# Shaping a nanobody against a bacterial putative endonuclease

The target is a putative endonuclease from bacteria, possibly one domain of a larger protein. Its binding site combines a helix face, a short stretch of strand and a loop near the C-terminus.

Target sequence: MCAHSANRSYWVYILTNQRNGTLYVGVTNSLERRIWEHKTKAIEGFTKQYGLTQLVHFESFRDVSTAIAREKEIKGWLRRRKLALIEEANPQWTDLSAGWFGSSLDSSLRSE

Starting nanobody: QLQLVESGGGLVQPGGSLRLSCAASGFTFSPYTMAWVRQPHGKGLEYIATIFSLGGDAWYSDSVKGRFTISRDNAKNTLYLQMNSLKPEDTAMYYCARLVDTGGRVGIDYKGQGTQVTVSS

Predicted complex (target, then binder):
Amino acid sequence: MCAHSANRSYWVYILTNQRNGTLYVGVTNSLERRIWEHKTKAIEGFTKQYGLTQLVHFESFRDVSTAIAREKEIKGWLRRRKLALIEEANPQWTDLSAGWFGSSLDSSLRSE
Amino acid sequence: QLQLVESGGGLVQPGGSLRLSCAASGFTFSPYTMAWVRQPHGKGLEYIATIFSLGGDAWYSDSVKGRFTISRDNAKNTLYLQMNSLKPEDTAMYYCARLVDTGGRVGIDYKGQGTQVTVSS
Repeated sequence: MCAHSANRSYWVYILTNQRNGTLYVGVTNSLERRIWEHKTKAIEGFTKQYGLTQLVHFESFRDVSTAIAREKEIKGWLRRRKLALIEEANPQWTDLSAGWFGSSLDSSLRSE
Repeated sequence: QLQLVESGGGLVQPGGSLRLSCAASGFTFSPYTMAWVRQPHGKGLEYIATIFSLGGDAWYSDSVKGRFTISRDNAKNTLYLQMNSLKPEDTAMYYCARLVDTGGRVGIDYKGQGTQVTVSS
């Protein structure tokens, strides 16, 4: 059986629907899977309701308790402080997960 | 020419097992997120399992979690679905699908012709 290794990773992340849009703060042990769920609308609730599919910030952790504490800290911030966090490293609000699941450019260049 | 060719479907009794295969050709397989989707007769497509290129993780719908296992062999350009403890409600056409992210929405780029799985007593 696969054992959980000491090298497990955890992520705190922020999703949005547009620049300066609605924000969602989450924590996960599988960022790629969680972003896929949001982008395919496989998750019910707030993020599906508001179309929150764009990853604008994430932080990695080796310890789950630290990740949960950070997620709670960010959730408690005023909106302006959350925006400052995003814009510190991502001032253009690019979707940091673009290209993770495949590129439509490569698909559109395929020959018939 | 891009192709996805499914095989391994058939008729099986409840509680049985099947292993589906999908042979991919005409594109670089390893960087793509791949999925199995199914379509029960008269119903829409349903994602049942997705295998990601980054990190090797997988996603499963609640209806198949614990019973189905998605895997891939990048050296053989092949996607697999091991289906155990099959139930009549698993009866559907099963498709191999390549996924693409278009403007923040992930959807099916290509889907094969499918392989029928029928579970009946």

The target's helix presents Glu32, Arg33, Trp36 and Lys39, its strand Thr53, and its loop Trp100, Phe101 and Gly102. Numbering runs sequentially along each chain and follows no antibody scheme. All structures and outcomes here come from computational prediction, and none were measured.

## Round 1

Problem: What happens when the binder's Trp59, just past CDR2, and Asp101, in CDR3, both change to Tyr?

Solution: The variant scores below the starting design, which remains the current lead. Trp59 lay against target Arg33 and Trp36 and hydrogen-bonded to Glu37, while Asp101 formed a salt bridge with target Lys39. The variant cannot be placed reliably, so either substitution could be responsible.

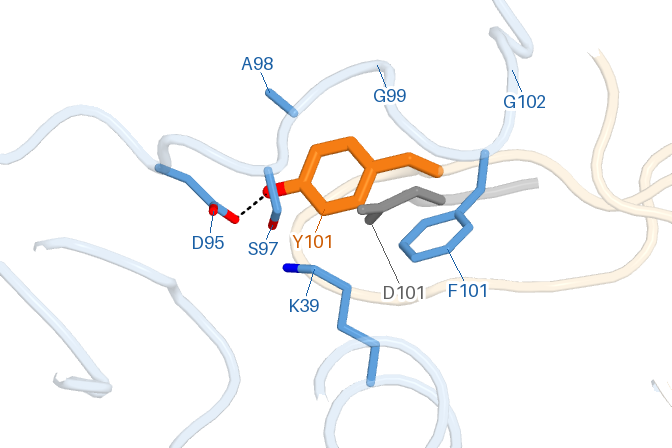
Asp101 to Tyr near target Lys39 and Asp95, with the old side chain gray, the new one orange and target residues blue. Each close-up shows one of several predicted models, with close polar atoms joined by dashes; the discussion ignores those that don't recur across predictions.

## Round 2

Problem: How does Gly55 to Ser, in the binder's CDR2, fare?

Solution: It ranks far better and becomes the current lead. Glycine only grazed target Glu32, whereas serine hydrogen-bonds to it through both backbone and side chain. A small hydroxyl suits a carboxylate partner, which probably explains the gain. Binder Val106 also picks up contact with target Trp36.

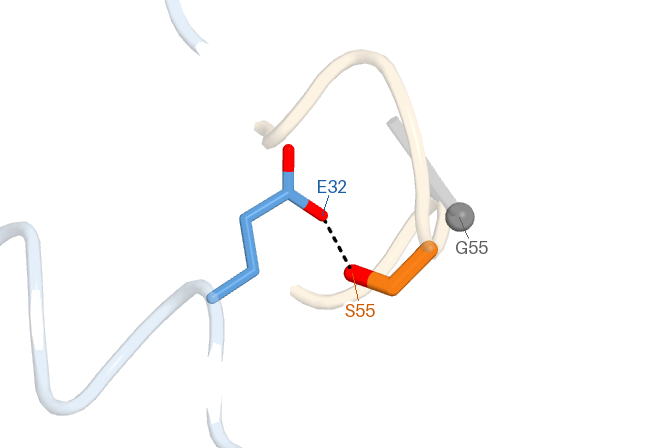
Gly55 to Ser beside target Glu32.

## Round 3

Problem: What comes of Leu99 to Phe with Gly104 to Glu, both in CDR3?

Solution: The ranking hardly moves, and neither is kept. Phenylalanine reaches beyond target Trp36 to Thr40 and Phe101, but glutamate gives up glycine's backbone hydrogen bond to target Thr53. Binder Val106 also loses its backbone bond to target Lys39 and its contacts with Trp36 and Phe101. Gains and losses may cancel.

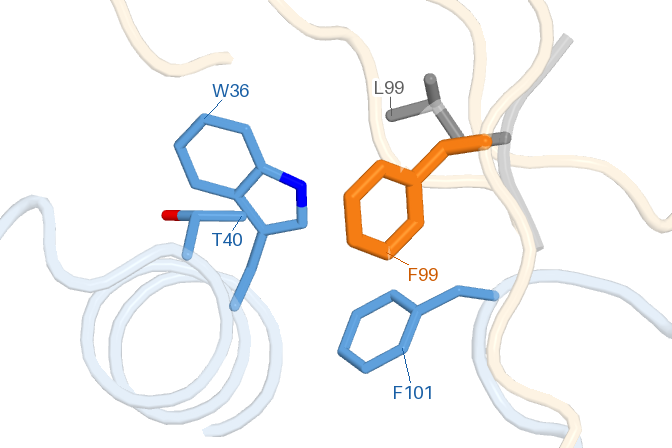
Leu99 to Phe among target Trp36, Thr40 and Phe101.

## Round 4

Problem: What follows from Tyr32 to His in CDR1 and Tyr110 to Trp at the end of CDR3?

Solution: The pair scores level with the current lead and is set aside. Histidine keeps contact with target Gly102, adds Ser103 and hydrogen-bonds to Asp106. Neither aromatic at binder position 110 engages the target consistently. The added contacts bring no evident benefit.

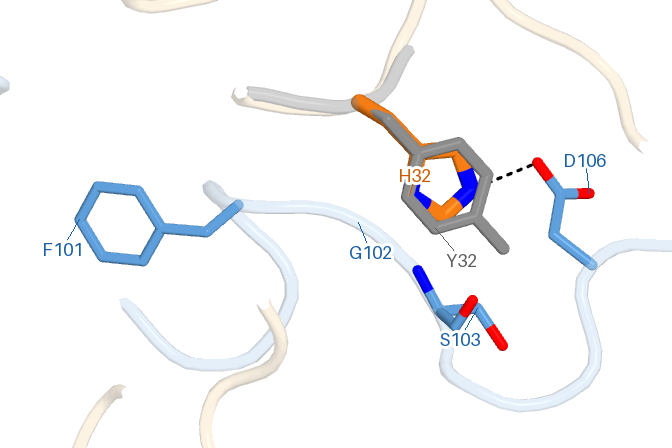
Tyr32 to His near target Gly102, Ser103 and Asp106.

## Round 5

Problem: How does the binder respond to Asp57 to Ser in CDR2 plus Arg105 to Tyr in CDR3?

Solution: Predicted binding is about the same, so the current lead stays. Serine drops aspartate's hydrogen bond to target Ser30 and salt bridge to Arg33. Tyrosine removes a positive charge near target Lys41 and rests against that lysine and Thr53. Relief from repulsion may offset the lost bonds.

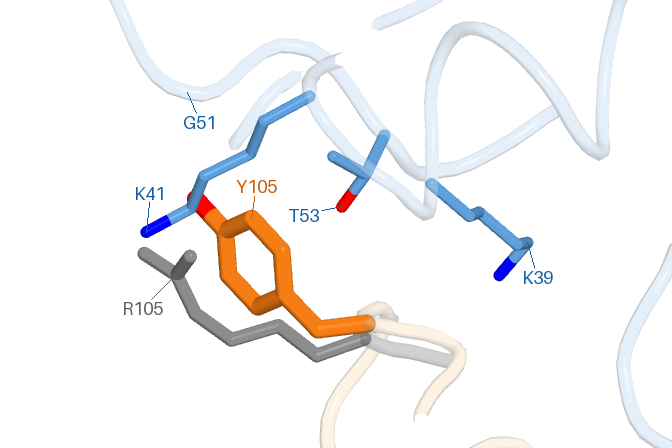
Arg105 to Tyr beside target Lys41 and Thr53.

## Round 6

Problem: Where do Gly104 to Leu and Val106 to Asp, both in CDR3, leave the design?

Solution: It falls far below the current lead and is discarded. Val106 nestled against target Trp36, Lys39, Thr40 and Phe101, a largely nonpolar setting that would probably resist a carboxylate. Leucine might also disturb the backbone bond to target Thr53. Without a dependable predicted complex, both explanations are tentative.

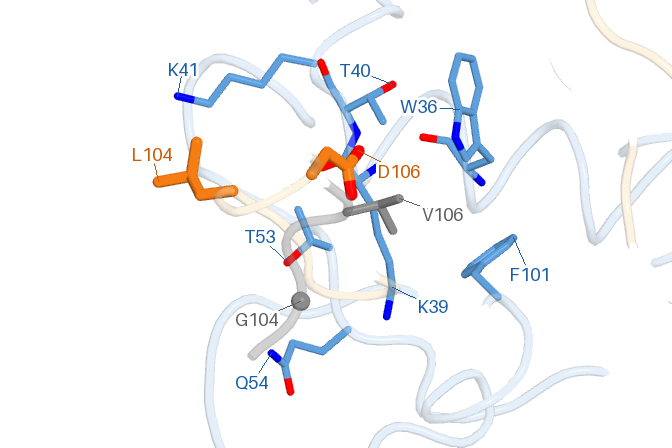
Val106 to Asp and Gly104 to Leu, overlaid on the earlier pose near target Trp36, Lys39, Thr53 and Phe101.

## Round 7

Problem: What does Asp109 to Gln, late in CDR3, do?

Solution: It ranks about equally and is not retained. Aspartate had no stable partner in the current lead, and glutamine merely brushes target Ser103 and Ser104. The position appears peripheral, although some contacts disappear elsewhere, including the backbone bond between binder Thr33 and target Phe101.

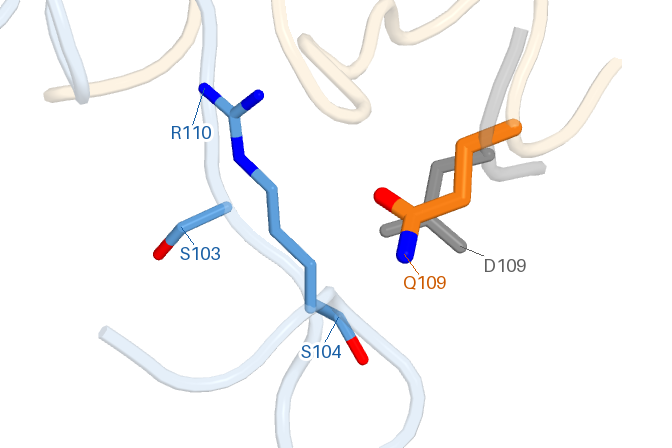
Asp109 to Gln near target Ser103, Ser104 and Arg110.

## Round 8

Problem: How do Thr50 to Ser, just before CDR2, and Val100 to Ile, in CDR3, perform together?

Solution: The variant is predicted to bind worse and is dropped. Serine still touches target Trp36, while isoleucine keeps target Ser104 and trades Ser103 for Gly102. With threonine's methyl gone and binder Val106 losing Trp36, looser packing around that ring is plausible, but neither substitution is tested alone.

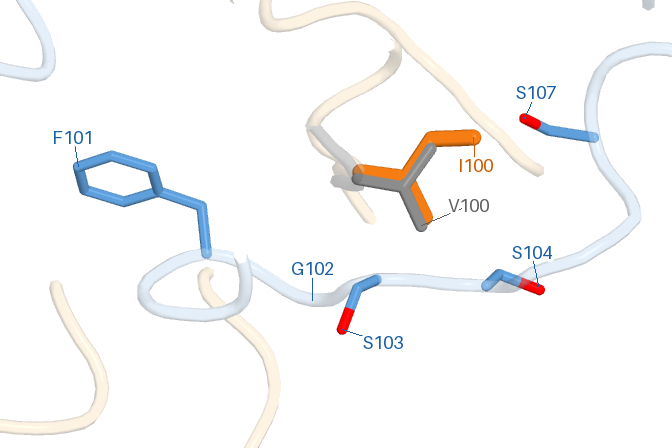
Val100 to Ile beside target Gly102, Ser103 and Ser104.

## Round 9

Problem: What is the effect of Ser53 to Ala in CDR2 with Gly104 to Thr in CDR3?

Solution: The result is a near tie, leaving the current lead in place. Alanine loses serine's hydrogen bond to the backbone of target Trp100, and threonine loses the backbone bond to target Thr53. A new bond from binder Gly103 to target Lys39 may compensate.

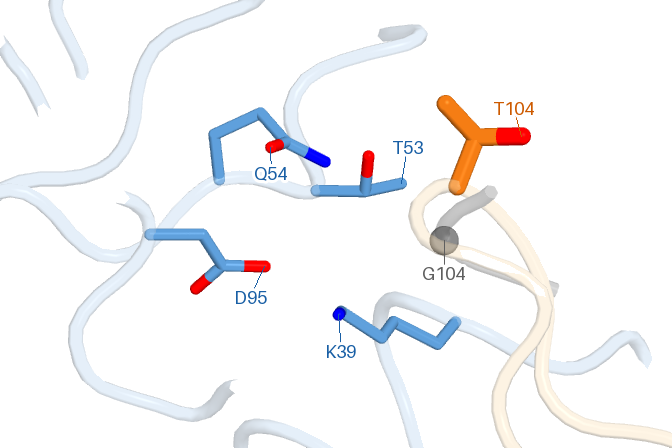
Gly104 to Thr near target Lys39, Thr53 and Gln54.

## Round 10

Problem: How does the design fare with Ala58 to Thr, at the end of CDR2, and Asp101 to Asn, in CDR3?

Solution: It scores above the current lead, and both substitutions carry forward. Thr58 turns a glancing contact with target Arg33 into a backbone hydrogen bond. Asn101 forfeits the salt bridge to target Lys39 but no longer puts a negative charge near Asp95. It bonds to the target backbone at Ser97 and Gly102 and contacts Ala98 and Phe101.

A neutral amide, which can donate hydrogen bonds, may suit this loop better, though the credit cannot be divided. The gain comes despite binder Asp57 losing its salt bridge to target Arg33.

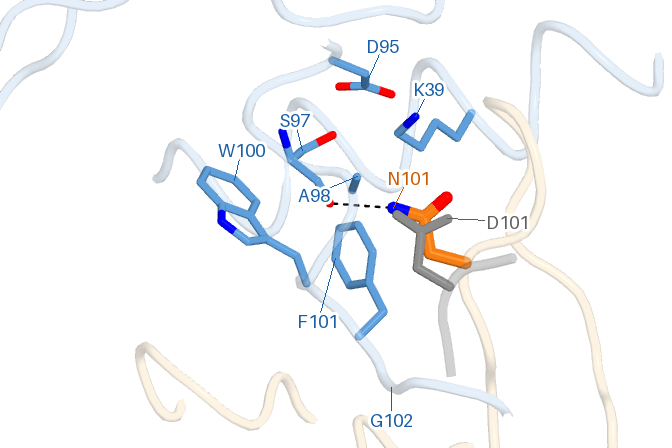
Asp101 to Asn among target Lys39, Asp95, Ser97 and Gly102.

## Round 11

Problem: What results from Phe52 to His in CDR2 and Asn101 to Glu in CDR3?

Solution: Predicted binding is far worse, and both are rejected. Phe52 spanned target Glu32, Arg33, Trp36 and Phe101, a patch that smaller, more polar histidine may fill poorly. Glutamate replaces the amide that bonded to the target's loop and could restore repulsion with Asp95. No trustworthy pose emerges to distinguish these possibilities.

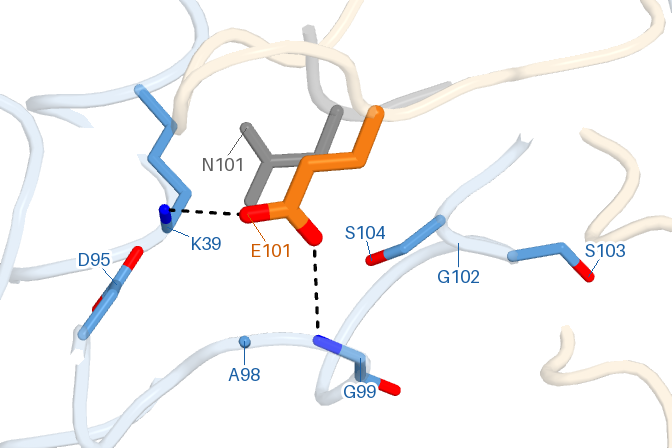
Asn101 to Glu with target Lys39, Asp95 and Gly102.

## Round 12

Problem: What happens with Ser53 to Arg alone, in CDR2?

Solution: It ranks far worse, so serine stays. Serine only skimmed target Glu32, whereas arginine bonds to Glu32 and Gly99 and lies against Trp100 and Phe101. However, binder Asn101 loses its backbone pairing with target Gly102, and binder Val100 loses target Ser104. The long side chain may disrupt how the target's loop meets CDR3.

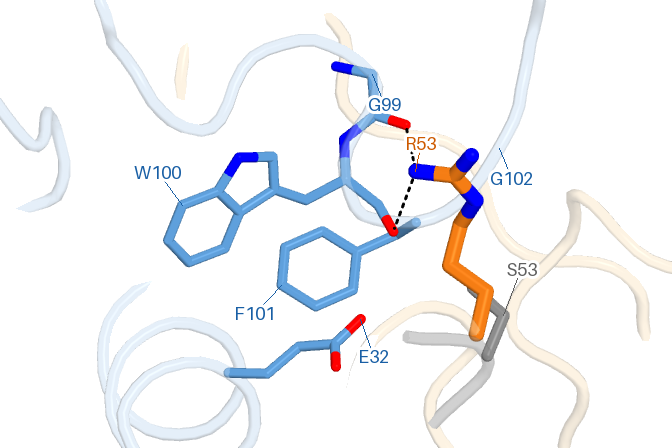
Ser53 to Arg near target Glu32, Gly99, Trp100 and Phe101.

## Round 13

Problem: How do Gly104 to Ser and Gly107 to Val, both in CDR3, affect the design?

Solution: The pair ranks better and gives the new current lead. Ser104 preserves the backbone bond to target Thr53, and Val107, like glycine, makes no lasting target contact. Binder Asn101 gains a hydrogen bond to the backbone of target Trp100. The substituted residues' own contacts do not explain the gain, but replacing flexible glycines may steady CDR3.

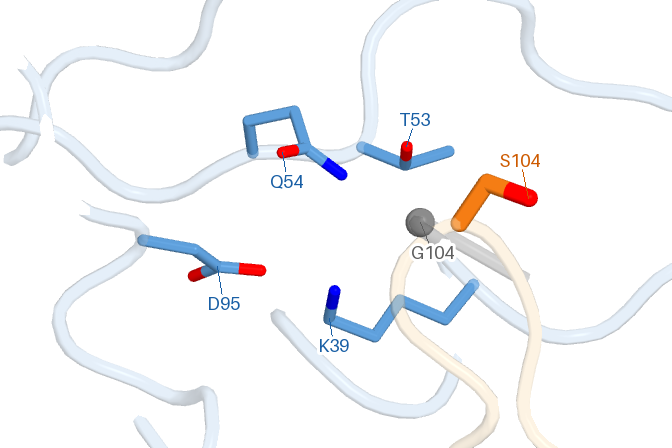
Gly104 to Ser near target Lys39, Thr53 and Gln54.

## Round 14

Problem: What comes of Tyr32 to Ala in CDR1 with Arg98 to Ser at the base of CDR3?

Solution: This variant scores below the current lead and is not kept. Alanine largely loses tyrosine's contact with target Gly102 and Ser103, including a hydrogen bond. Neither residue at binder position 98 holds the target, though arginine could support CDR3 internally. The binder shifts, and its Val100 also loses target Gly102 and Ser103.

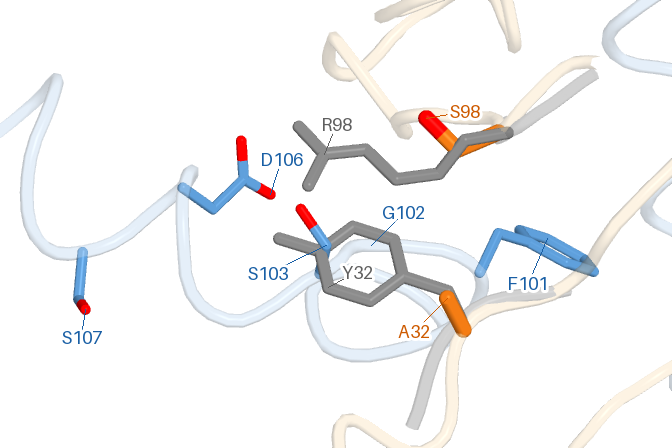
Tyr32 to Ala and Arg98 to Ser near target Phe101, Gly102 and Ser103.

## Round 15

Problem: Where do the adjacent CDR3 substitutions Val100 to Thr and Asn101 to Trp land?

Solution: They score far below the current lead, which stands. Threonine retains only faint contact with target Gly102 and Ser103. Tryptophan lies against target Lys39, Asp95 and Ala98 but lacks asparagine's bonds to Ser97, Trp100 and Gly102. Binder Gly103 and Val106 also lose their backbone bonds to target Lys39. New contacts elsewhere apparently cannot replace this network.

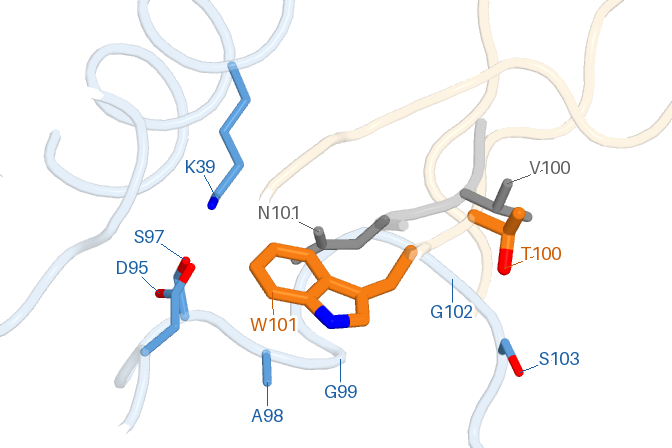
Asn101 to Trp and Val100 to Thr near target Lys39, Asp95, Ala98 and Gly102.

## Round 16

Problem: How does Ser53 to Arg fare now that the binder carries Ser104 and Val107?

Solution: It is again predicted to bind far worse and is discarded. Arginine replaces serine's slight contacts with bonds to the target backbone at Gly99 and Trp100, and leans on Trp100 and Phe101. The pose moves, and binder Asn101 loses its bonds to target Trp100 and Gly102. Bulk here seems to compete with CDR3 for the same loop.

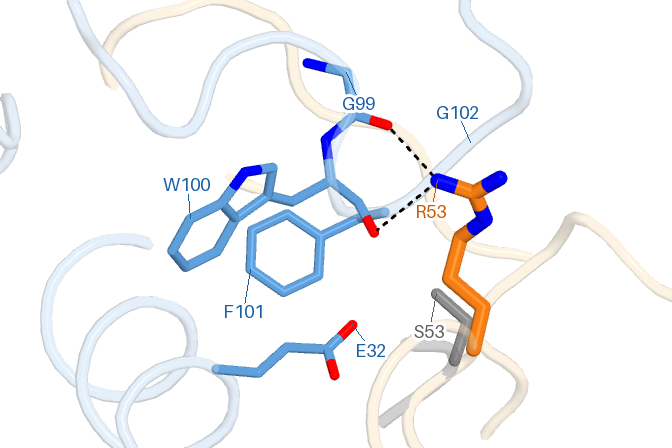
Ser53 to Arg beside target Gly99, Trp100 and Phe101.

## What this target wants from a binder

The best design comes from round 13 and ranks far above the start, with a confidently predicted interface. It carries Gly55 to Ser, Ala58 to Thr, Asp101 to Asn, Gly104 to Ser and Gly107 to Val.

Final nanobody: QLQLVESGGGLVQPGGSLRLSCAASGFTFSPYTMAWVRQPHGKGLEYIATIFSLSGDTWYSDSVKGRFTISRDNAKNTLYLQMNSLKPEDTAMYYCARLVNTGSRVVIDYKGQGTQVTVSS

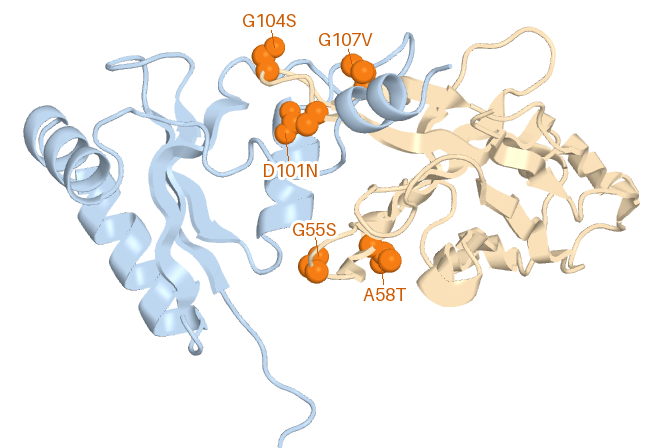
The final complex, with the target pale blue, the binder pale orange and side chains that differ from the start as orange spheres.

The predictions favor aromatic and nonpolar cover for target Trp36, supplied by binder Tyr47, Thr50, Phe52, Trp59, Leu99 and Val106. They also favor a small hydrogen-bond donor at binder position 55 facing target Glu32, the only gain traced to a single substitution.

Along the target's loop, the preferred binder has aromatic Tyr32, compact Val100 and a neutral amide at position 101 that bonds to exposed backbone. Binder Thr58, Ser104 and Val106 add backbone bonds to target Arg33, Thr53 and Lys39, respectively.

The predictions argue against arginine at binder position 53. Less certainly, because the substitutions came in pairs, they disfavor bulky or acidic residues at 101, histidine at 52 and aspartate at 106. Extra contacts appear to count for little when they cost the backbone hydrogen bonds between CDR3 and the target.